The surface this binder covers is a helical stretch near the end of the target chain, where exposed leucines and aromatic rings lie among histidines, lysines and arginines. The target is a VPS37 C-terminal domain-containing protein from Pentapetalae, and the binder is a 64-residue minibinder with two helices joined by a loop.

The target sequence: MFKFWGSQEEQVRPPPDVSTQSWYPPSVSSSRPGTPGSTSSNHSSSQRLSDRPQSPSHVSPAEAAGIISALKDKSVDELRKLLSDKDTYNQFFLSLDQVKIQNNLRDELRKETLQLASENLEKEPRIMELRNQCSIIRTTELAAAKEKLNELDQKKEEILKLCSPASLLRRLQESMKETEEESDNLHRQLLDREIDLSSFTHKYKKLRISYHQRALIQLAARTT

The starting binder: MSKEEIIKFAYKLKKLFDKIIDKVLEIAEKSDDDDDDNKEIVVLILKKIDKFYKNLVQFVKKQL

Structure prediction before any mutation:
Amino acid sequence: MFKFWGSQEEQVRPPPDVSTQSWYPPSVSSSRPGTPGSTSSNHSSSQRLSDRPQSPSHVSPAEAAGIISALKDKSVDELRKLLSDKDTYNQFFLSLDQVKIQNNLRDELRKETLQLASENLEKEPRIMELRNQCSIIRTTELAAAKEKLNELDQKKEEILKLCSPASLLRRLQESMKETEEESDNLHRQLLDREIDLSSFTHKYKKLRISYHQRALIQLAARTT
Amino acid sequence: MSKEEIIKFAYKLKKLFDKIIDKVLEIAEKSDDDDDDNKEIVVLILKKIDKFYKNLVQFVKKQL
């Protein structure tokens, strides 16, 4: 689960050469083509593109004219107050149209960023619920199924060891040795009068037929 | 001789030894149960038959 999720986010290439290309607010990217190379900042370079022999000295004429016009209407006392009183300077600064535009843009971006962060935080409870469901399945159903599979594999391996050709031949050889020992014991019992001849005959014939049959099976296993 | 022919011969040999043992035991059952010498002779004969069978099986194993 988390291996694929992390690898896709980790494959985002670094931005080539501009730090503003590396970041979009999500609301901004929804209104733009979805590439990381798109910038959200667009500076007013058109002022520099009107290159004439004297054009560098004419930077921002509309901005400057507006500011100069606002200052022209002030008395000497008002201008002194602007230079000495921080609150008066700040009020004049904030009243400028260019400052208002920049502040409005910043406030809009701030608002959009906060809304996106809020939307992401609202997804957290569902992510945690899904993680809990996966943990429960892993620790209960999957763990129990793995345990049963491992148990069945161990039983399978034990059966395969018992049924291997080498194991079967070894057990066959052991059985033949036990049959020979029992035959020798029957001989002794007959000679010591512990069994009668009829009982000996019945048991001995059974043992030797079984022994000879097992010897042939062992021989056939070698010829395959 | 092929491997199948060797196995077929070994099976016929097993049948022969089973018949010989059965015949020896049949003869032994008709004799008196009190004859300890007869019992020793029967046991000796049965041991020799089994030894011969065992040797023959080992010979067949060497041919394979």
């Amino acid at each position: 689960m988390f291996k694929f999720w992390g690898s896709q986010e980790e494959q985002v290439r670094p931005p080539p050469d501009v730090s503003t290309q590396s970041w979009y607010p999500p609301s901004v990217s929804s209104s733009r083509p979805g590439t990381p190379g798109s910038t959200s900042s667009n500076h007013s370079s058109s002022q520099r593109l009107s290159d004439r022999p004297q054009s560098p000295s004419h930077v921002s004429p509309a901005e400057a004219a507006g500011i100069i016009s606002a200052l022209k209407d002030k008395s000497v006392d008002e201008l002194r107050k602007l230079l000495s009183d921080k609150d008066t300077y700040n009020q004049f600064f904030l009243s400028l149209d260019q400052v208002k535009i920049q502040n409005n843009l910043r406030d809009e971006l701030r608002k959009e960023t906060l809304q996106l962060a809020s939307e992401n935080l609202e997804k957290e409870p569902r992510i945690m619920e899904l993680r809990n469901q996966c943990s429960i399945i892993r620790t209960t159903e999957l763990a129990a199924a793995k345990e049963k599979l491992n148990e069945l594999d161990q039983k399978k391996e034990e059966i395969l060891k018992l049924c291997s050709p080498a194991s079967l031949l070894r057990r066959l050889q052991e059985s033949m040795k036990e049959t020979e020992e029992e035959s020798d014991n029957l001989h002794r019992q007959l000679l010591d009068r512990e069994i009668d001849l009829s009982s000996f005959t019945h048991k001995y014939k059974k043992l030797r037929i079984s022994y000879h049959q097992r010897a042939l099976i062992q021989l056939a296993a070698r010829t395959t | 001789m092929s491997k199948e022919e060797i196995i077929k011969f070994a099976y016929k040999l097993k049948k022969l030894f089973d018949k010989i043992i059965d015949k020896v035991l049949e003869i032994a059952e008709k004799s008196d149960d009190d004859d300890d010498d007869n019992k020793e002779i029967v046991v000796l004969i049965l041991k020799k038959i089994d030894k011969f069978y065992k040797n023959l099986v080992q010979f067949v194993k060497k041919q394979l």

All structures and outcomes here come from computed predictions of the interface, not from measured affinities. Each variant is built on the best design so far, called the baseline, and compared with it. Residues mentioned with numbers up to 64 are the binder's, and those from 180 upward are the target's.

The binder's Leu46 rests against the target's His187, Phe200 and Tyr204, Lys47 against His187, and Leu64 against Leu219 and Thr223. Are Leu46Ala, Lys47Arg and Leu64Asn together predicted to strengthen or weaken binding? To weaken it, and no reliable bound arrangement emerges. Lost hydrophobic contact is a plausible cause, though no single replacement can be blamed.

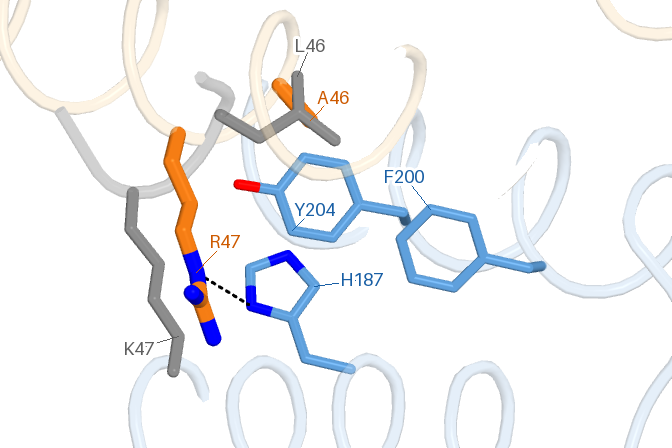
Leu46Ala and Lys47Arg, with old side chains in gray, new ones in orange, and the target's His187, Phe200 and Tyr204 in blue. Each close-up shows one of several predicted models, with close polar atoms joined by dashes; the text counts only contacts that most of the models share.

A helical turn from that same Leu46, Asp50 hydrogen-bonds to the target's Tyr204 and forms a salt bridge with Arg208. What is the predicted effect of Leu46Glu with Asp50Tyr on binding? Negative. The binder's placement becomes uncertain, perhaps because a charge enters an aromatic patch just as a salt bridge is removed.

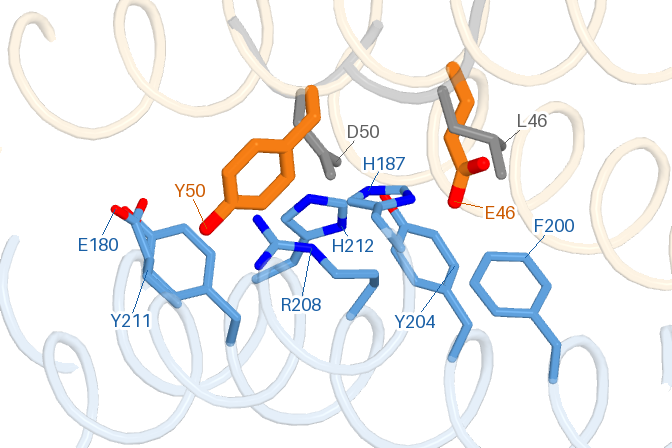
Leu46Glu and Asp50Tyr, overlaid on the baseline's pose near the target's Phe200, Tyr204 and Arg208.

Leu25 lies against the target's Phe200, Thr201 and Lys205, Ala28 grazes Leu197, and Lys54 pairs with Glu180. What do Leu25His, Ala28Lys and Lys54Leu do to predicted affinity? They reduce it. There is no trustworthy complex to inspect, but leucine cannot preserve the charge pair, and lysine may be too long for position 28.

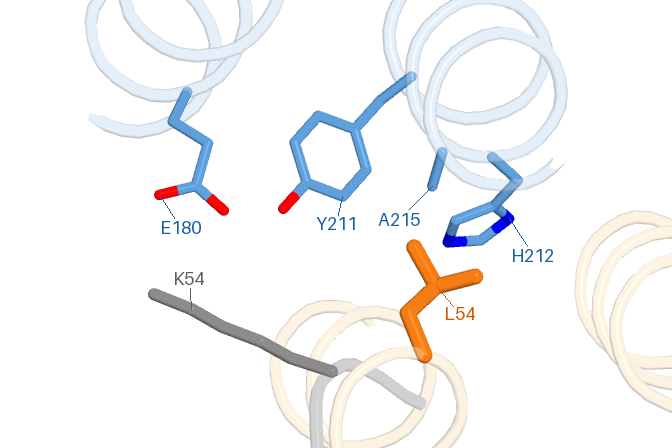
Lys54Leu, overlaid on the baseline's pose near the target's Glu180, Tyr211 and His212.

Ala10Val enlarges a residue that only brushes the target's Leu216 and Leu219, while Leu46Phe replaces the leucine on His187, Phe200 and Tyr204. Which is expected to bind more strongly, variant or baseline? The baseline. The variant finds no convincing position, so an aromatic patch may not welcome another ring.

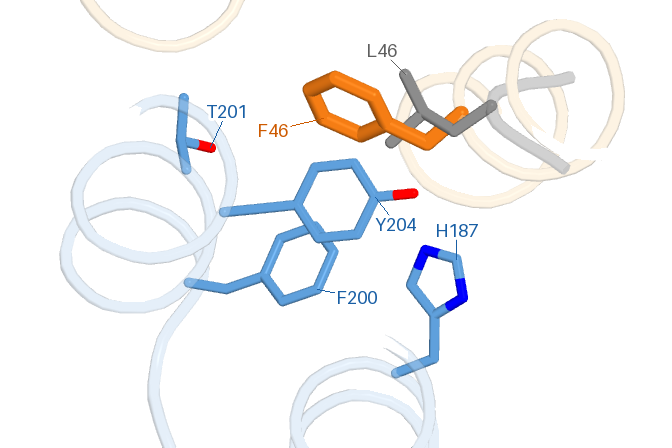
Leu46Phe beside the target's His187, Phe200, Thr201 and Tyr204.

Ile21 touches the target's Tyr204, and Leu25 touches Phe200, Thr201 and Lys205. With Ile21Thr and Leu25Glu, does predicted binding drop? No, it climbs, and this variant becomes the baseline. Thr21 meets Lys205, while Glu25 lies along Thr201, hydrogen-bonds to His202 and forms a salt bridge with Lys205. Glutamate probably suits this spot because its carbon stem packs while its tip reaches polar partners.

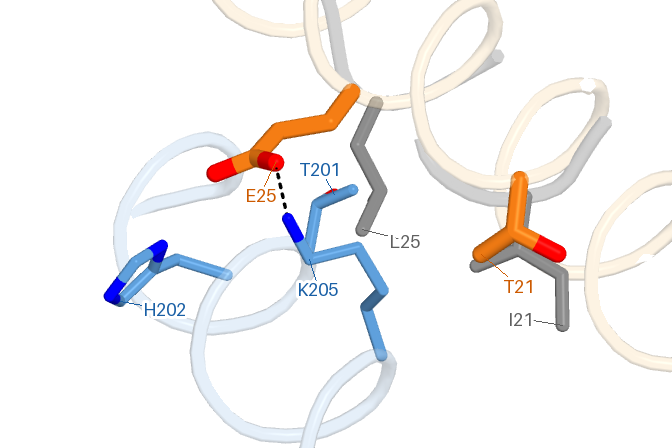
Ile21Thr and Leu25Glu near the target's Thr201, His202 and Lys205, with the old binder overlaid on the new pose.

In this baseline, Tyr11 contacts the target's Gln213 and Leu216, Glu29 just reaches Ser198, and Leu46 sits on Tyr204. Should we expect Tyr11His, Glu29Leu and Leu46Tyr to strengthen or weaken binding? The prediction is much weaker binding, with no dependable complex. A ring at position 46 is again a suspect, though it does not come alone.

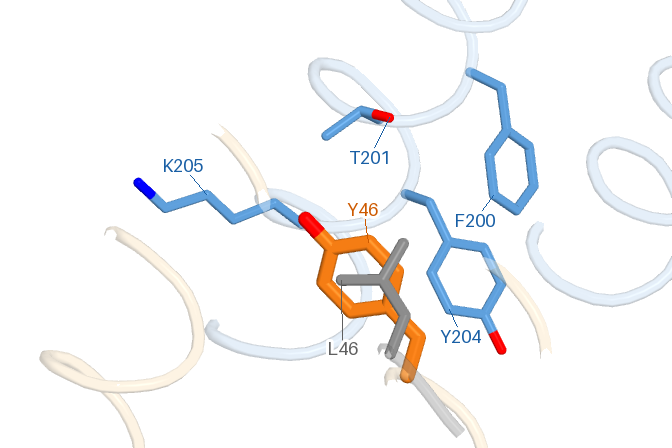
Leu46Tyr beside the target's Phe200, Thr201, Tyr204 and Lys205.

Lys39 and Val42 both touch the target's Leu197, with Lys39 also near the positive Arg193. What is the computed effect of Lys39Arg and Val42Ile on binding? Positive, and both are kept. Each still touches Leu197, and Arg39 also lies against Leu190 and Arg193 and hydrogen-bonds to the Leu190 backbone. The added contact may outweigh the lingering repulsion between like charges.

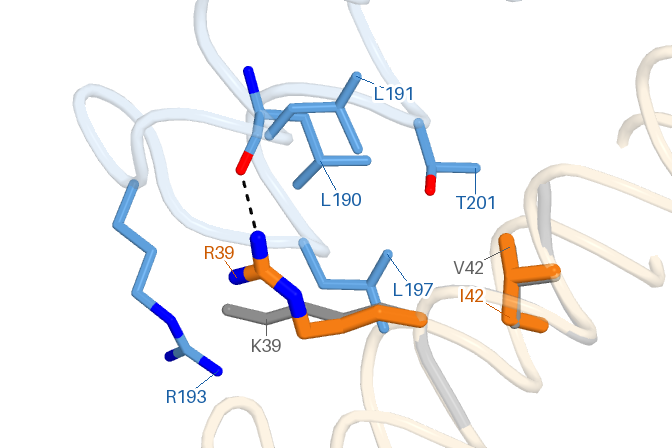
Lys39Arg and Val42Ile beside the target's Leu190, Arg193 and Leu197.

Glu25 has its polar links to the target's His202 and Lys205, while Lys47 now scarcely reaches His187 and Tyr204. What do Glu25Tyr and Lys47Phe do to modelled affinity? They raise it, and both enter the baseline. Tyr25 gives up those links and lies against Thr201, Tyr204 and Lys205, while Phe47 settles on His187 and Tyr204. Aromatic packing around Tyr204 seems to repay the loss, though we cannot say which ring matters more.

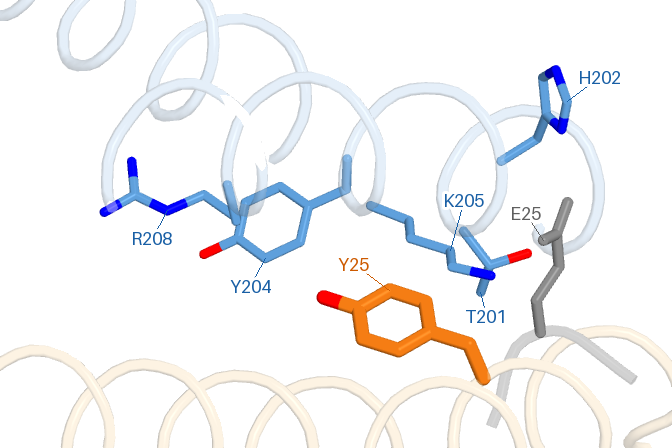
Glu25Tyr beside the target's Thr201, His202, Tyr204 and Lys205.

In and around the binder's loop, Glu29 hydrogen-bonds to the target's Ser198, Asp32 skims Leu197, and Asp36 pairs with Arg193. Which ranks higher in predicted binding, the baseline or a variant with Glu29Tyr, Asp32Val and Asp36Trp? The baseline, by a wide margin. The variant cannot be placed with confidence. Removing these acids forfeits the salt bridge and may also unsettle the loop.

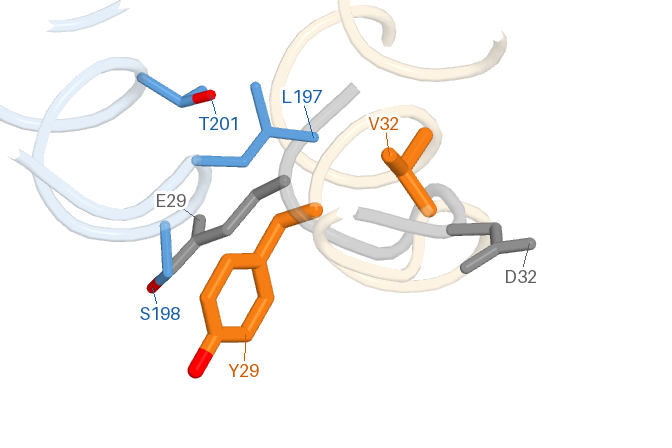
Glu29Tyr and Asp32Val beside the target's Leu197, Ser198 and Thr201.

Lys3 touches the target's Thr223, and Asp33 rests on Leu197 and hydrogen-bonds to its backbone, close to the negative Asp196. Judge Lys3Tyr with Asp33His: does predicted binding drop? Yes, steeply, leaving no clear bound position. The backbone hydrogen bond may be worth more than relief from the neighboring charge.

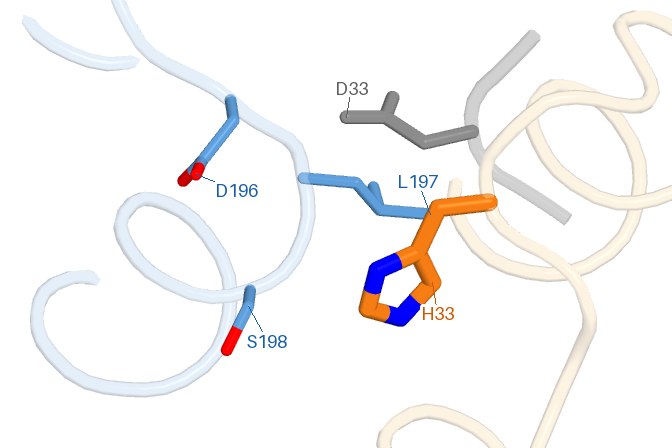
Asp33His beside the target's Asp196, Leu197 and Ser198.

Ala10 makes only glancing contact with the target's Leu216, and Asp33 still holds the Leu197 backbone. Is Ala10Val with Asp33Trp predicted to strengthen or weaken binding? To weaken it greatly, again without a credible complex. This variant and the previous one both put a ring in place of Asp33, which suggests that the small acid matters.

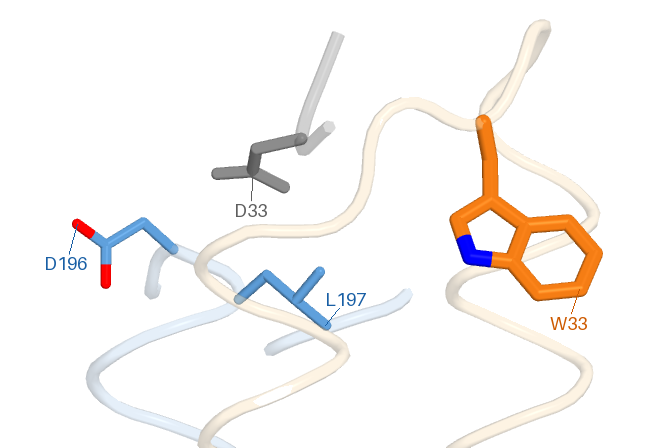
Asp33Trp, overlaid on the baseline's pose near the target's Asp196 and Leu197.

Now take Ala10, at the edge of the target's Leu216, and Glu29, bonded to Ser198. How do Ala10Phe and Glu29Asp affect predicted binding? Negatively. Phe10 does reach Leu216, and Asp29 hydrogen-bonds to Ser198 and His202. However, the binder's Ile7 loses its packing against Ala220, as does Lys14 against His212 and Gln213, so local gains may cost the first helix its fit.

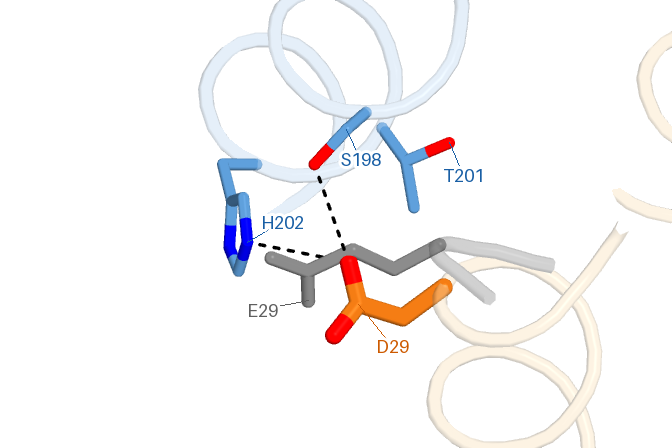
Glu29Asp beside the target's Ser198, Thr201 and His202.

Ala10 still grazes the target's Leu216, Tyr25 covers Thr201, Tyr204 and Lys205, and Ile45 has no lasting target contact. What do Ala10Leu, Tyr25Glu and Ile45Leu do to predicted affinity? They raise it, and all are carried forward. Leu10 packs against Leu216, Glu25 recovers its bonds to His202 and Lys205, and Leu45 still has no steady partner. Leucine may fill the gap at position 10 without the bulk of a ring. Since the swap at position 25 accompanies a gain in both directions, we cannot rank glutamate against tyrosine.

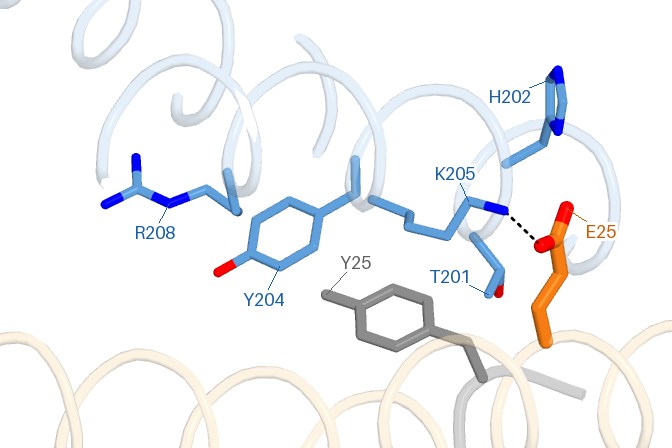
Tyr25Glu beside the target's Thr201, His202, Tyr204 and Lys205.

Along the first helix, Tyr11 meets the target's Leu216, Asp18 meets Ile209, and Thr21 meets Lys205. Set Tyr11Phe, Asp18Glu and Thr21Met against the baseline: which is modelled to bind more strongly? The variant, which becomes the baseline. Each position keeps its partner, and Met21 adds Tyr204. The binder's Phe17 now leans on Arg208 and His212, and Lys14 hydrogen-bonds to Gln213, suggesting a closer fit of the helix as a whole.

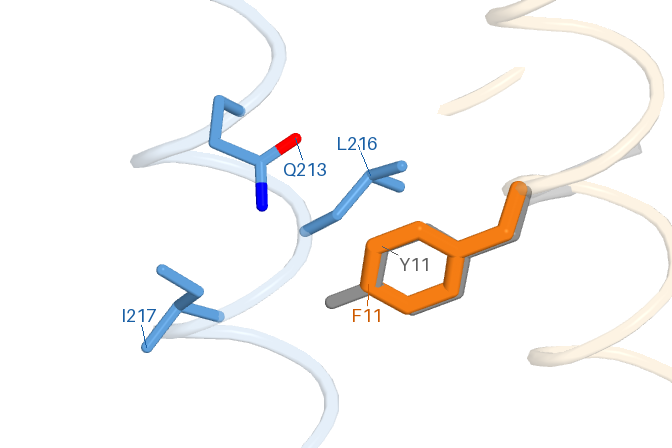
Tyr11Phe beside the target's Gln213, Leu216 and Ile217.

Val24 hardly reaches the target's Thr201, while Ala28 sits against Leu197 and Thr201. With Val24Phe and Ala28Leu, does computed binding drop? Yes, it does. Phe24 finds no steady partner, and Leu28 touches the same residues as alanine. Meanwhile Asp33 loses its hydrogen bond to the Leu197 backbone and Asp36 its salt bridge with Arg193, so the added bulk may push the loop region away.

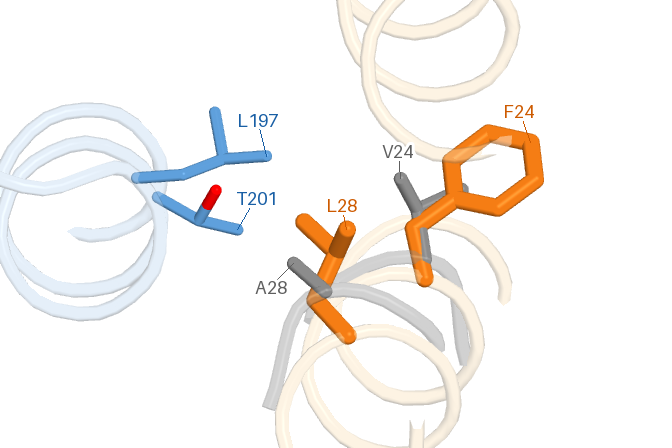
Val24Phe and Ala28Leu beside the target's Leu197 and Thr201.

Phe17 lies on the target's Arg208 and His212, Ala28 on Leu197 and Thr201, and Leu46 on Phe200, Thr201 and Tyr204. Are Phe17Lys, Ala28Phe and Leu46Val predicted to strengthen or weaken binding? To weaken it severely, with no reliable placement. A positive charge near Arg208, crowding at position 28 and a shorter reach at position 46 could each contribute.

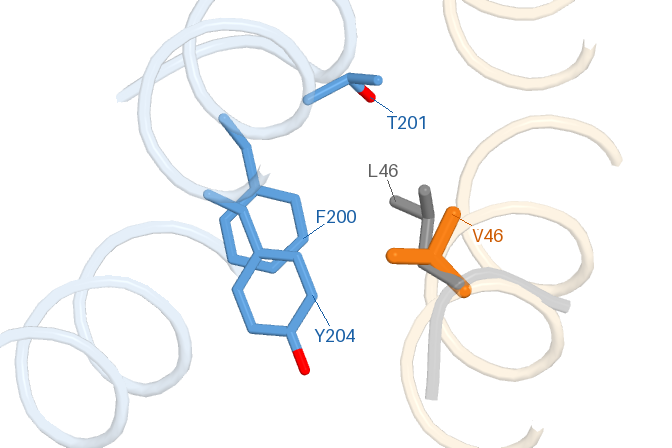
Leu46Val, overlaid on the baseline's pose near the target's Phe200, Thr201 and Tyr204.

The best design overall is therefore the variant that introduces Tyr11Phe, Asp18Glu and Thr21Met. Relative to the start, it carries Ala10Leu, Tyr11Phe, Asp18Glu, Ile21Met, Leu25Glu, Lys39Arg, Val42Ile, Ile45Leu and Lys47Phe. Its predicted binding is far better, and its interface is modelled with confidence.

Its sequence: MSKEEIIKFLFKLKKLFEKIMDKVEEIAEKSDDDDDDNREIIVLLLFKIDKFYKNLVQFVKKQL

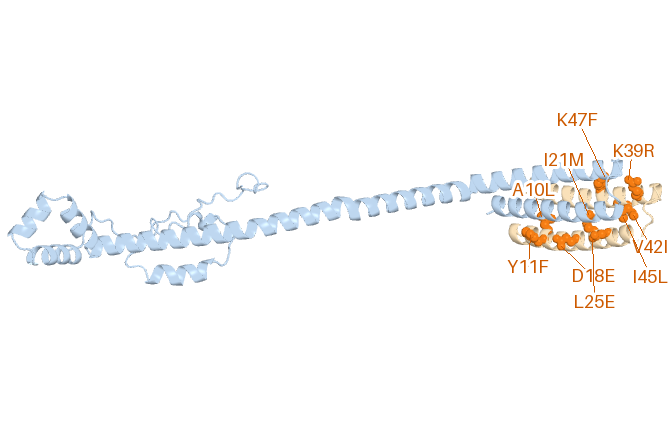
The whole final complex, with the target in pale blue, the binder in pale orange, and side chains that differ from the start as orange spheres.

So what does this target want from a binder? The predictions favor fitted hydrophobic side chains along both helices: Leu10 and Phe11 on the target's Leu216, Phe17 on Arg208 and His212, Ile42 on Leu197, and Met21, Leu46 and Phe47 around Tyr204. Beside these they favor polar anchors, with Asp22 and Glu25 facing Lys205, Asp36 facing Arg193, Asp50 facing Arg208, Lys54 facing Glu180, and Asp33 and Arg39 bonding to the target's backbone. Position 25 also accommodates tyrosine.

The predictions argue against enlarging Ala28, putting rings at position 33, or giving up Glu29 or Leu46, since every variant that does so fares worse. Those replacements always come with others, so each warning is an inference from a recurring pattern. Extra packing appears most useful when the polar anchors around the loop and the fit of the first helix survive it.